The target is an iron-only hydrogenase system regulator from an unclassified Anaerotignum, possibly a single domain of it: MSQAAIISVILKNPQESQSAFNAIVSEYHSTIQGRMGIPYKKGTIALISLIIVAQIDTINEFVGKVRNIENVVVNANIAEDNIN

The starting binder is a nanobody, numbered sequentially along the chain, as is the target: QVQLQESGGGLVMTGGSLRLSCAVSGRIDNRFAVAWFRQAPGKEREFVSGMTWSDGTTYSADSVKDRFTISRDKTKNTVYLQMNSLKPEDTAVYYCAATLFPSNKDSFHPFFIDYWGQGTQVTVSS

The site spans a helical region of the target, from Pro14 to Ser30, and neighboring strands. The nanobody engages it mostly through its CDR3 loop. Binder Phe101 lies against target Val25, His29, Ile32, Gly34 and Arg35, while binder Phe111 and Phe112 cover a patch around target Pro14, Ile38 and Pro39. Binder Thr99 and Asp114 meet target Arg35, and Arg31 of CDR1 hydrogen-bonds to the target backbone. All structures and binding outcomes here are computed, not measured.

The first trial introduces Asp106Asn and Phe111Tyr into the binder, for a large predicted gain. Residue 106 loses its charge and shifts from target Ile38 to Pro39. Tyr111 keeps the phenylalanine's contacts, touches target Gln18 and hydrogen-bonds to the Gly43 backbone. Its hydroxyl plausibly anchors the ring, although either mutation could account for the gain. This design becomes the current lead.

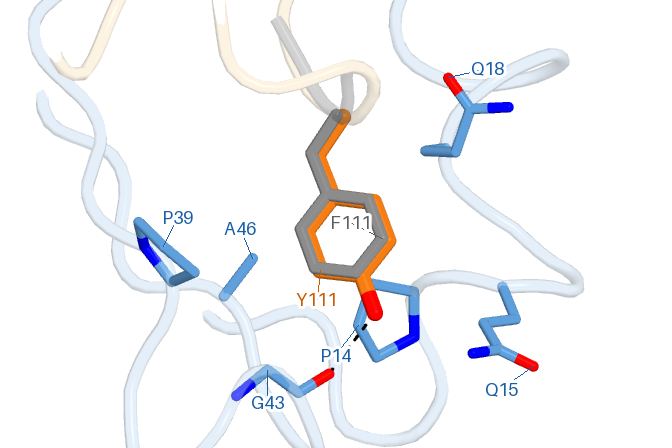
Phe111Tyr, with the old side chain gray, the new one orange and target residues, including Gln18 and Gly43, blue. Each close-up shows one of several predicted models, with close polar atoms joined by dashes; the text goes by what most predictions agree on, which may be fewer bonds.

Trial 2 combines Ser103Tyr with Tyr111Leu, and predicted affinity is lower than the current lead's. Tyr103 rests on target Met36, which serine only grazed. Leu111 gains a backbone hydrogen bond to target Gln18 but gives up Gln15, Pro39 and the bond to Gly43.

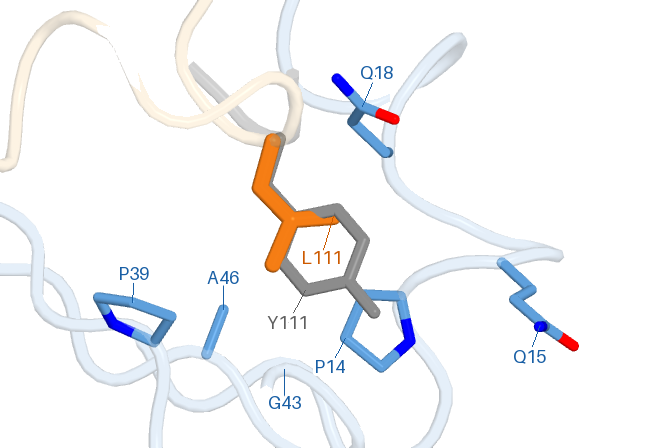
Tyr111Leu beside target Pro14, Gln15, Gln18 and Pro39.

Leu100His and Asn106Thr, in trial 3, bring a large predicted loss. His100 trades packing against target Ser26 for packing and a hydrogen bond with His29, while Thr106 lets go of target Pro39. The new bond apparently does not repay what is lost.

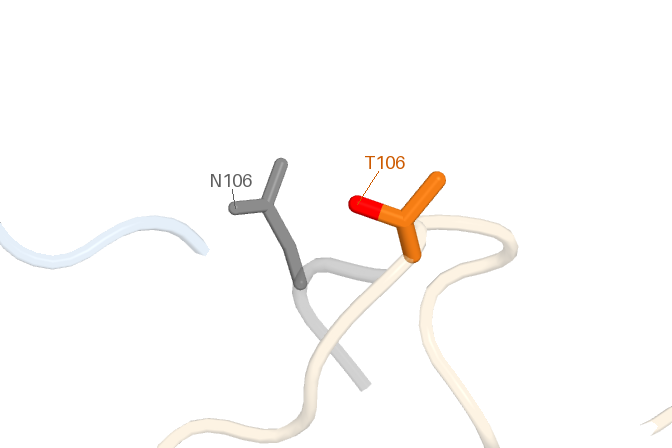
Asn106Thr, with the old binder laid onto the new pose and no target residue near enough to draw.

With Leu100Ser and Asp114Ser, trial 4 is inferior by the score. The small serines forfeit packing on target Ser26 and the salt bridge to Arg35. A backbone hydrogen bond from Ser100 to that arginine and new CDR1 contacts with target His29 seem insufficient compensation.

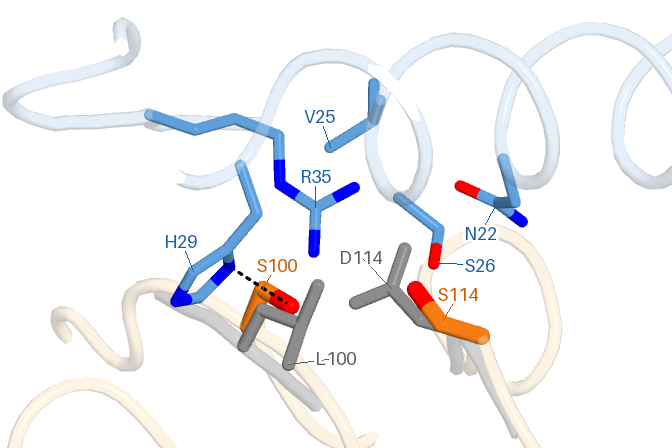
Leu100Ser and Asp114Ser near target Ser26, His29 and Arg35.

Trial 5 pairs Ser103Arg with Asp114Val and leaves predicted affinity about unchanged, so the current lead stays. Arg103, like serine, only brushes the target. Val114 replaces the salt bridge with packing against target Val25 and Ser26, suggesting that nonpolar contact can stand in for the charge pair.

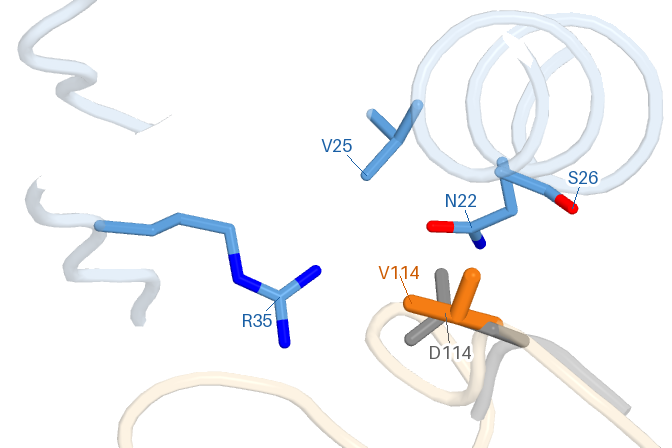
Asp114Val beside target Asn22, Val25, Ser26 and Arg35.

Thr99Glu and Phe101Gln follow in trial 6, and predicted affinity is far lower. No reliable pose emerges, so the new contacts are unknown. Glutamine may fit poorly where the phenyl ring lay against target Val25 and Ile32, and glutamate may disturb the hydrogen bond that threonine made to target Arg35.

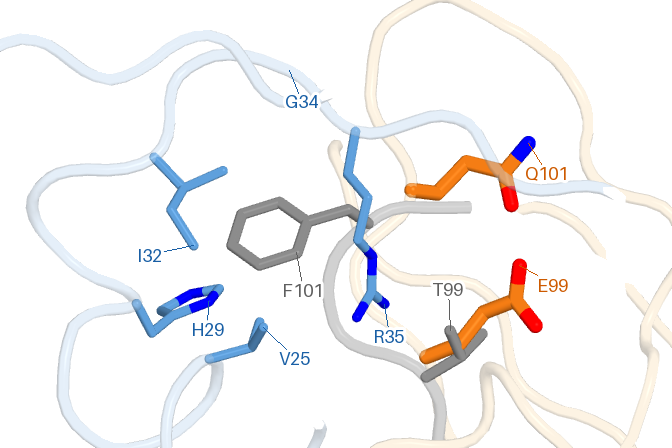
Phe101Gln and Thr99Glu near target Val25, Ile32 and Arg35.

Trial 7 enlarges two rings through Phe101Tyr and Tyr111Trp, at a large predicted loss. Tyr101 adds hydrogen bonds to target His29. Trp111 reaches target Ala46 but loses Gln15 and the Gly43 hydrogen bond, and binder Asn106 and Phe112 both shed packing. The bulkier indole may be crowding its neighbors.

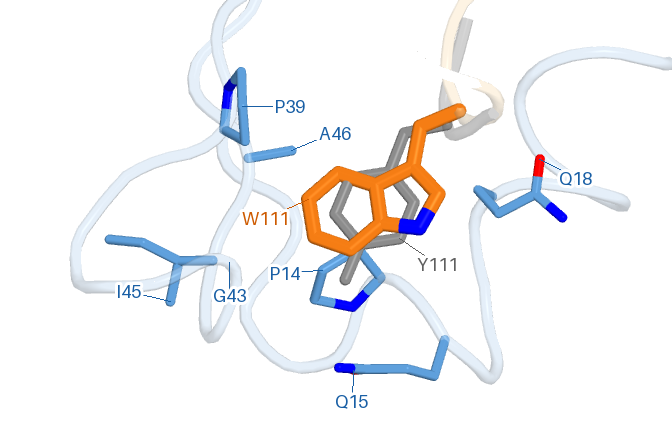
Tyr111Trp among target Pro14, Pro39, Gly43 and Ala46.

Leu100Trp with Tyr111Ile makes trial 8 far inferior by the score. Trp100 adds contacts with target His29 and Arg35, whereas Ile111 loses target Gln15, Gln18, Pro39 and the Gly43 hydrogen bond. A short, beta-branched side chain probably spans this patch poorly, though the tryptophan may also contribute.

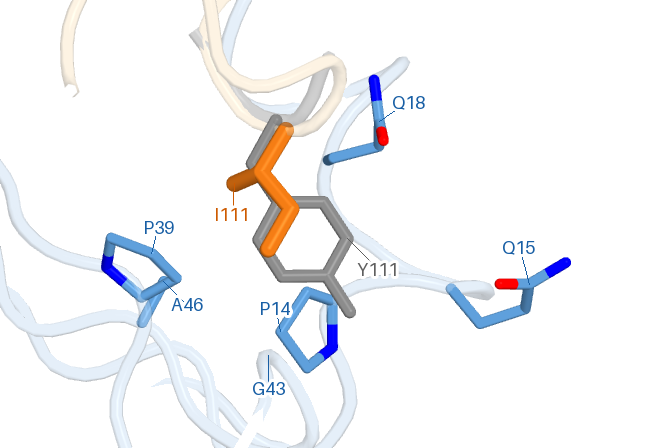
Tyr111Ile beside target Pro14, Gln18, Pro39 and Gly43.

In trial 9, Asn106Val and Ile113Leu give a large predicted loss, and the binder cannot be placed with confidence. In the current lead, Asn106 touches target Pro39 and the Ile113 backbone bonds to target Asn22. Altered side-chain branching might change the loop shape that supports these contacts.

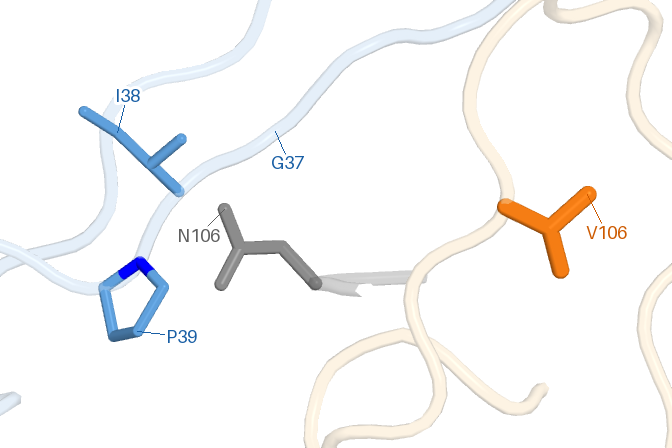
Asn106Val laid onto the earlier design's pose, near target Gly37, Ile38 and Pro39.

Trial 10 joins Arg31Ala to the reversion Tyr111Phe; predicted affinity is far lower and the pose uncertain. Both mutations remove groups that hydrogen-bond to the target backbone, at Ile32 and Gln33 for arginine and at Gly43 for tyrosine. The starting design docks with Phe111, so the reversion alone is unlikely to explain the uncertain pose.

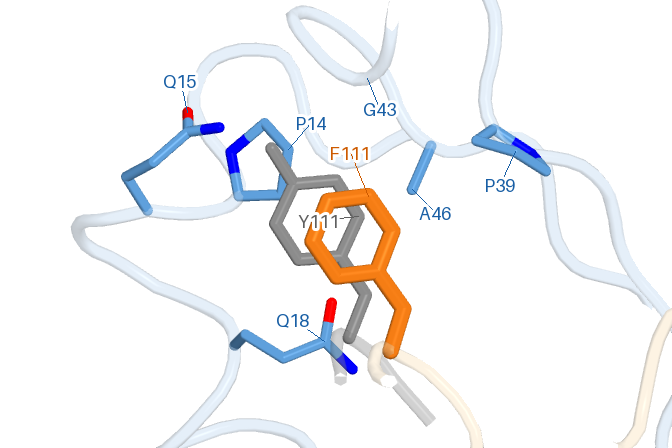
Tyr111Phe near target Gln15, Gln18 and Gly43.

Ser103Val and Asn106Arg, in trial 11, yield a predicted loss. Residue 103 remains at the fringe, and Arg106 leans on target Ile38 instead of Pro39. The starting aspartate did the same, but so small a shift does not clearly explain the result.

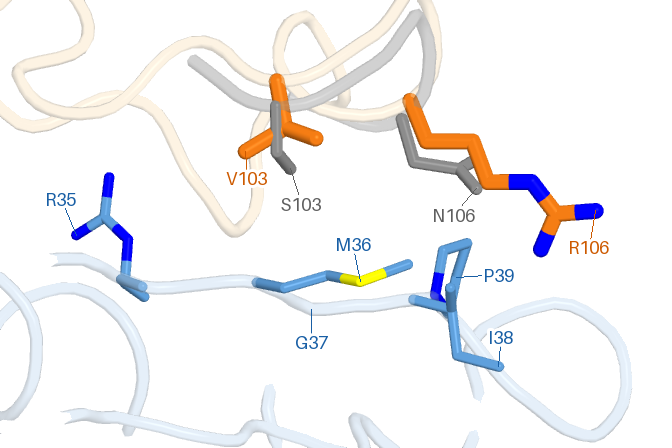
Asn106Arg and Ser103Val along target Arg35 to Pro39.

Trial 12, carrying Ser103Glu and Phe112His, is far inferior by the score and has no dependable pose. Phe112 had occupied a nonpolar surface formed by target Gly37, Ile38, Pro39, Ala46 and Ile48. A smaller, polar imidazole is probably a poor match, although the added charge at 103 may matter too.

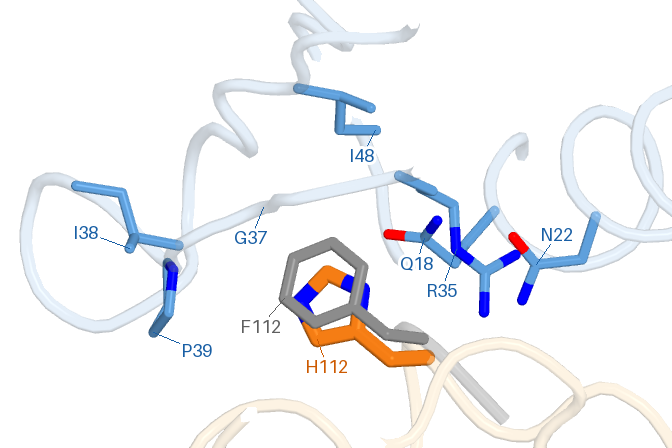
Phe112His among target Gly37, Ile38, Pro39 and Ile48.

Ser103Gly accompanies Tyr111Leu in trial 13, and predicted affinity is about level with that of the current lead, which is retained. Gly103 makes no lasting contact. Leu111 again lacks the hydrogen bond to target Gly43 but now keeps Pro39, while binder Gln1 and Arg31 gain bonds to target Ser26 and His29, respectively. Comparison with trial 2 suggests that glycine suits position 103 better than tyrosine in this setting.

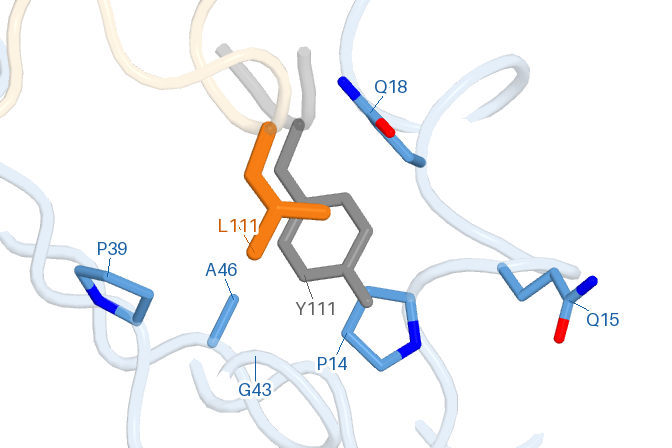
Tyr111Leu beside target Pro14, Gln18, Pro39 and Gly43.

Trial 14 tests Ile113Leu with Asp114Tyr, giving a large predicted loss and an unresolved pose. The salt bridge to target Arg35 is no longer possible, but trial 5 tolerated its absence. Tyrosine's bulk or the leucine is therefore a likelier cause.

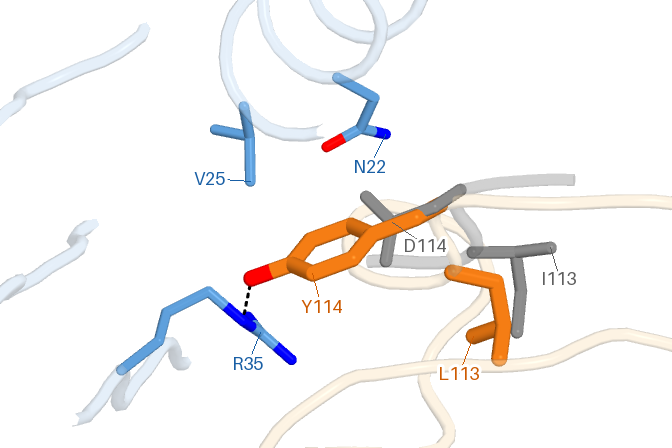
Asp114Tyr and Ile113Leu near target Asn22, Val25 and Arg35.

With Tyr111Asp and Ile113Leu in trial 15, predicted affinity is far lower, and again no trustworthy pose results. Aspartate puts a short, charged group in place of a ring that lay against target Pro14 and Pro39, which is probably costly. Ile113Leu is also suspect, since it appears in trials 9 and 14.

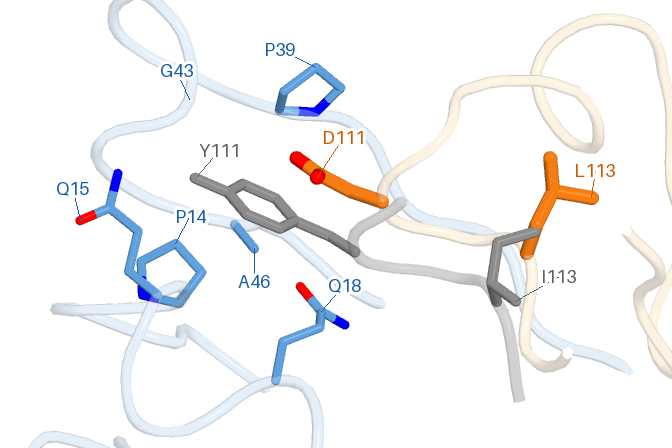
Tyr111Asp and Ile113Leu with target Pro14, Gln18 and Pro39.

Trial 16 makes Ala33Gly in CDR1 and Pro102Leu in CDR3, and is superior by the score. Neither position holds a steady target contact before or after, and binder Phe112 even loses target Pro39, so contacts do not explain the gain. Both mutations loosen backbone restraints, which might help the loops settle. This design becomes the current lead.

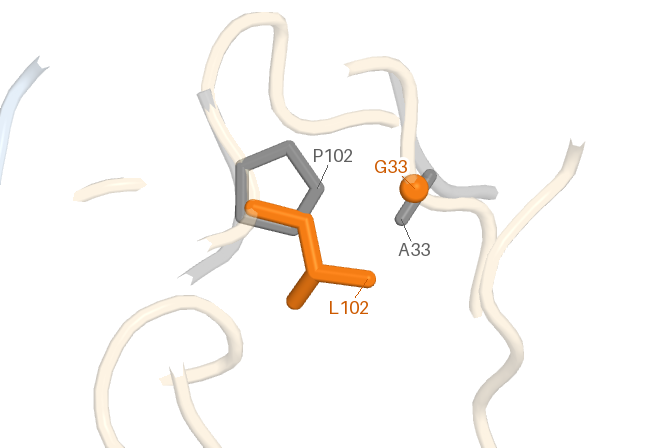
Ala33Gly and Pro102Leu, with no target residue near enough to draw.

Phe101Trp and Tyr111Asn, in trial 17, produce a large predicted loss and no convincing placement. Tryptophan may be too large for the space beside target Val25 and Ile32. Asparagine may be too short to replace Tyr111, which in the current lead hydrogen-bonds to both target Gln15 and Gly43.

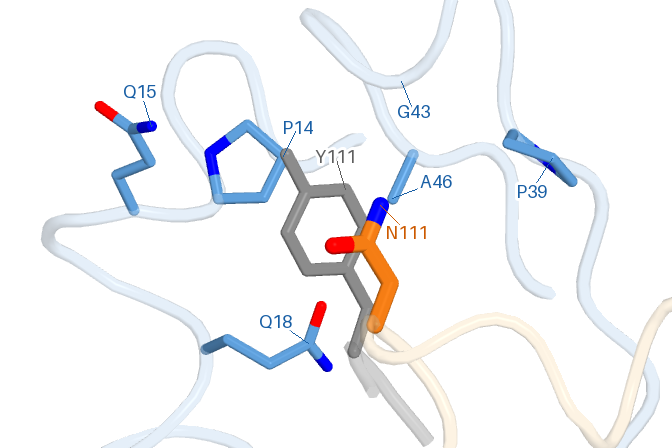
Tyr111Asn near target Gln15, Pro39 and Gly43.

Trial 18 combines Phe101Asn with Pro110Gln, and predicted affinity is far lower. Of the phenylalanine's partners, Asn101 keeps only target Arg35, and binder Leu100 comes away from target Ser26 and His29. Residue 110 merely skims target Gln18 in either form, so the missing ring is the more probable cause.

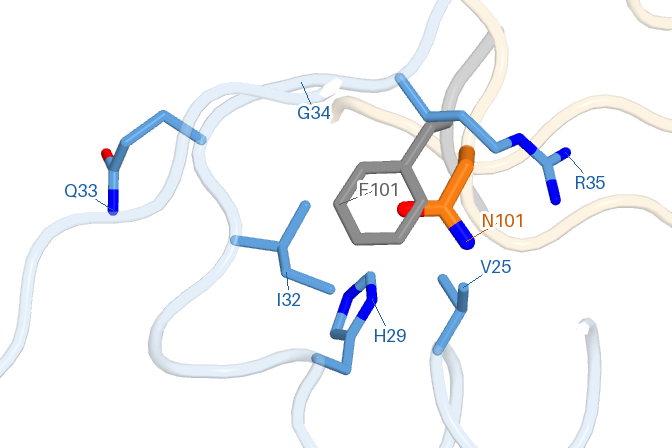
Phe101Asn among target Val25, His29, Ile32 and Arg35.

The best design overall comes from trial 16 and carries Ala33Gly, Pro102Leu, Asp106Asn and Phe111Tyr. Its predicted affinity is far higher than the starting design's, and its interface is modelled with moderate confidence.

Its sequence is: QVQLQESGGGLVMTGGSLRLSCAVSGRIDNRFGVAWFRQAPGKEREFVSGMTWSDGTTYSADSVKDRFTISRDKTKNTVYLQMNSLKPEDTAVYYCAATLFLSNKNSFHPYFIDYWGQGTQVTVSS

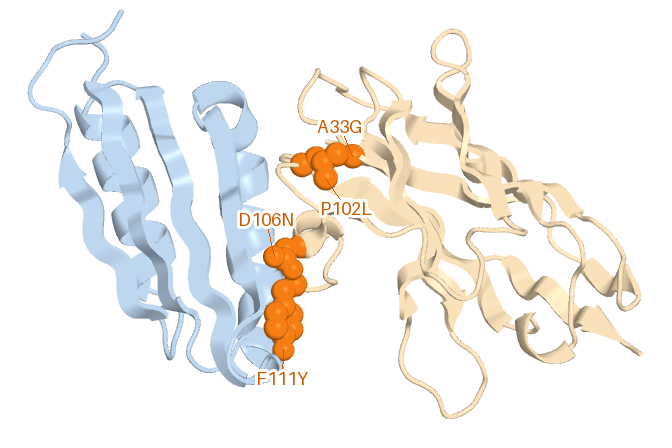
The final complex, with the target pale blue, the binder pale orange and side chains that differ from the start as orange spheres.

Because the mutations come in pairs, preferences at single positions are inferences. The predictions favor an interface carried by aromatic residues in CDR3. These are phenylalanine at 101, between the target's helix and strand; phenylalanine at 112, against target Ile38 and Ile48; and tyrosine at 111, packing on target Pro14 and Pro39 while bonding to the Gly43 backbone. Leucine can serve at 111 alongside Gly103, but offers no predicted advantage.

Around this core, the favored binder keeps Arg31 and Thr99 for hydrogen bonds, Leu100 for packing, Ile113 with its backbone bond to target Asn22, and a neutral asparagine at 106. Position 114 appears to accept either aspartate's salt bridge or valine's compact packing, and Gly33 with Leu102 is favored without direct contact. The predictions argue against polar or enlarged replacements for the core rings, leucine at 113, and trading established packing for extra hydrogen bonds.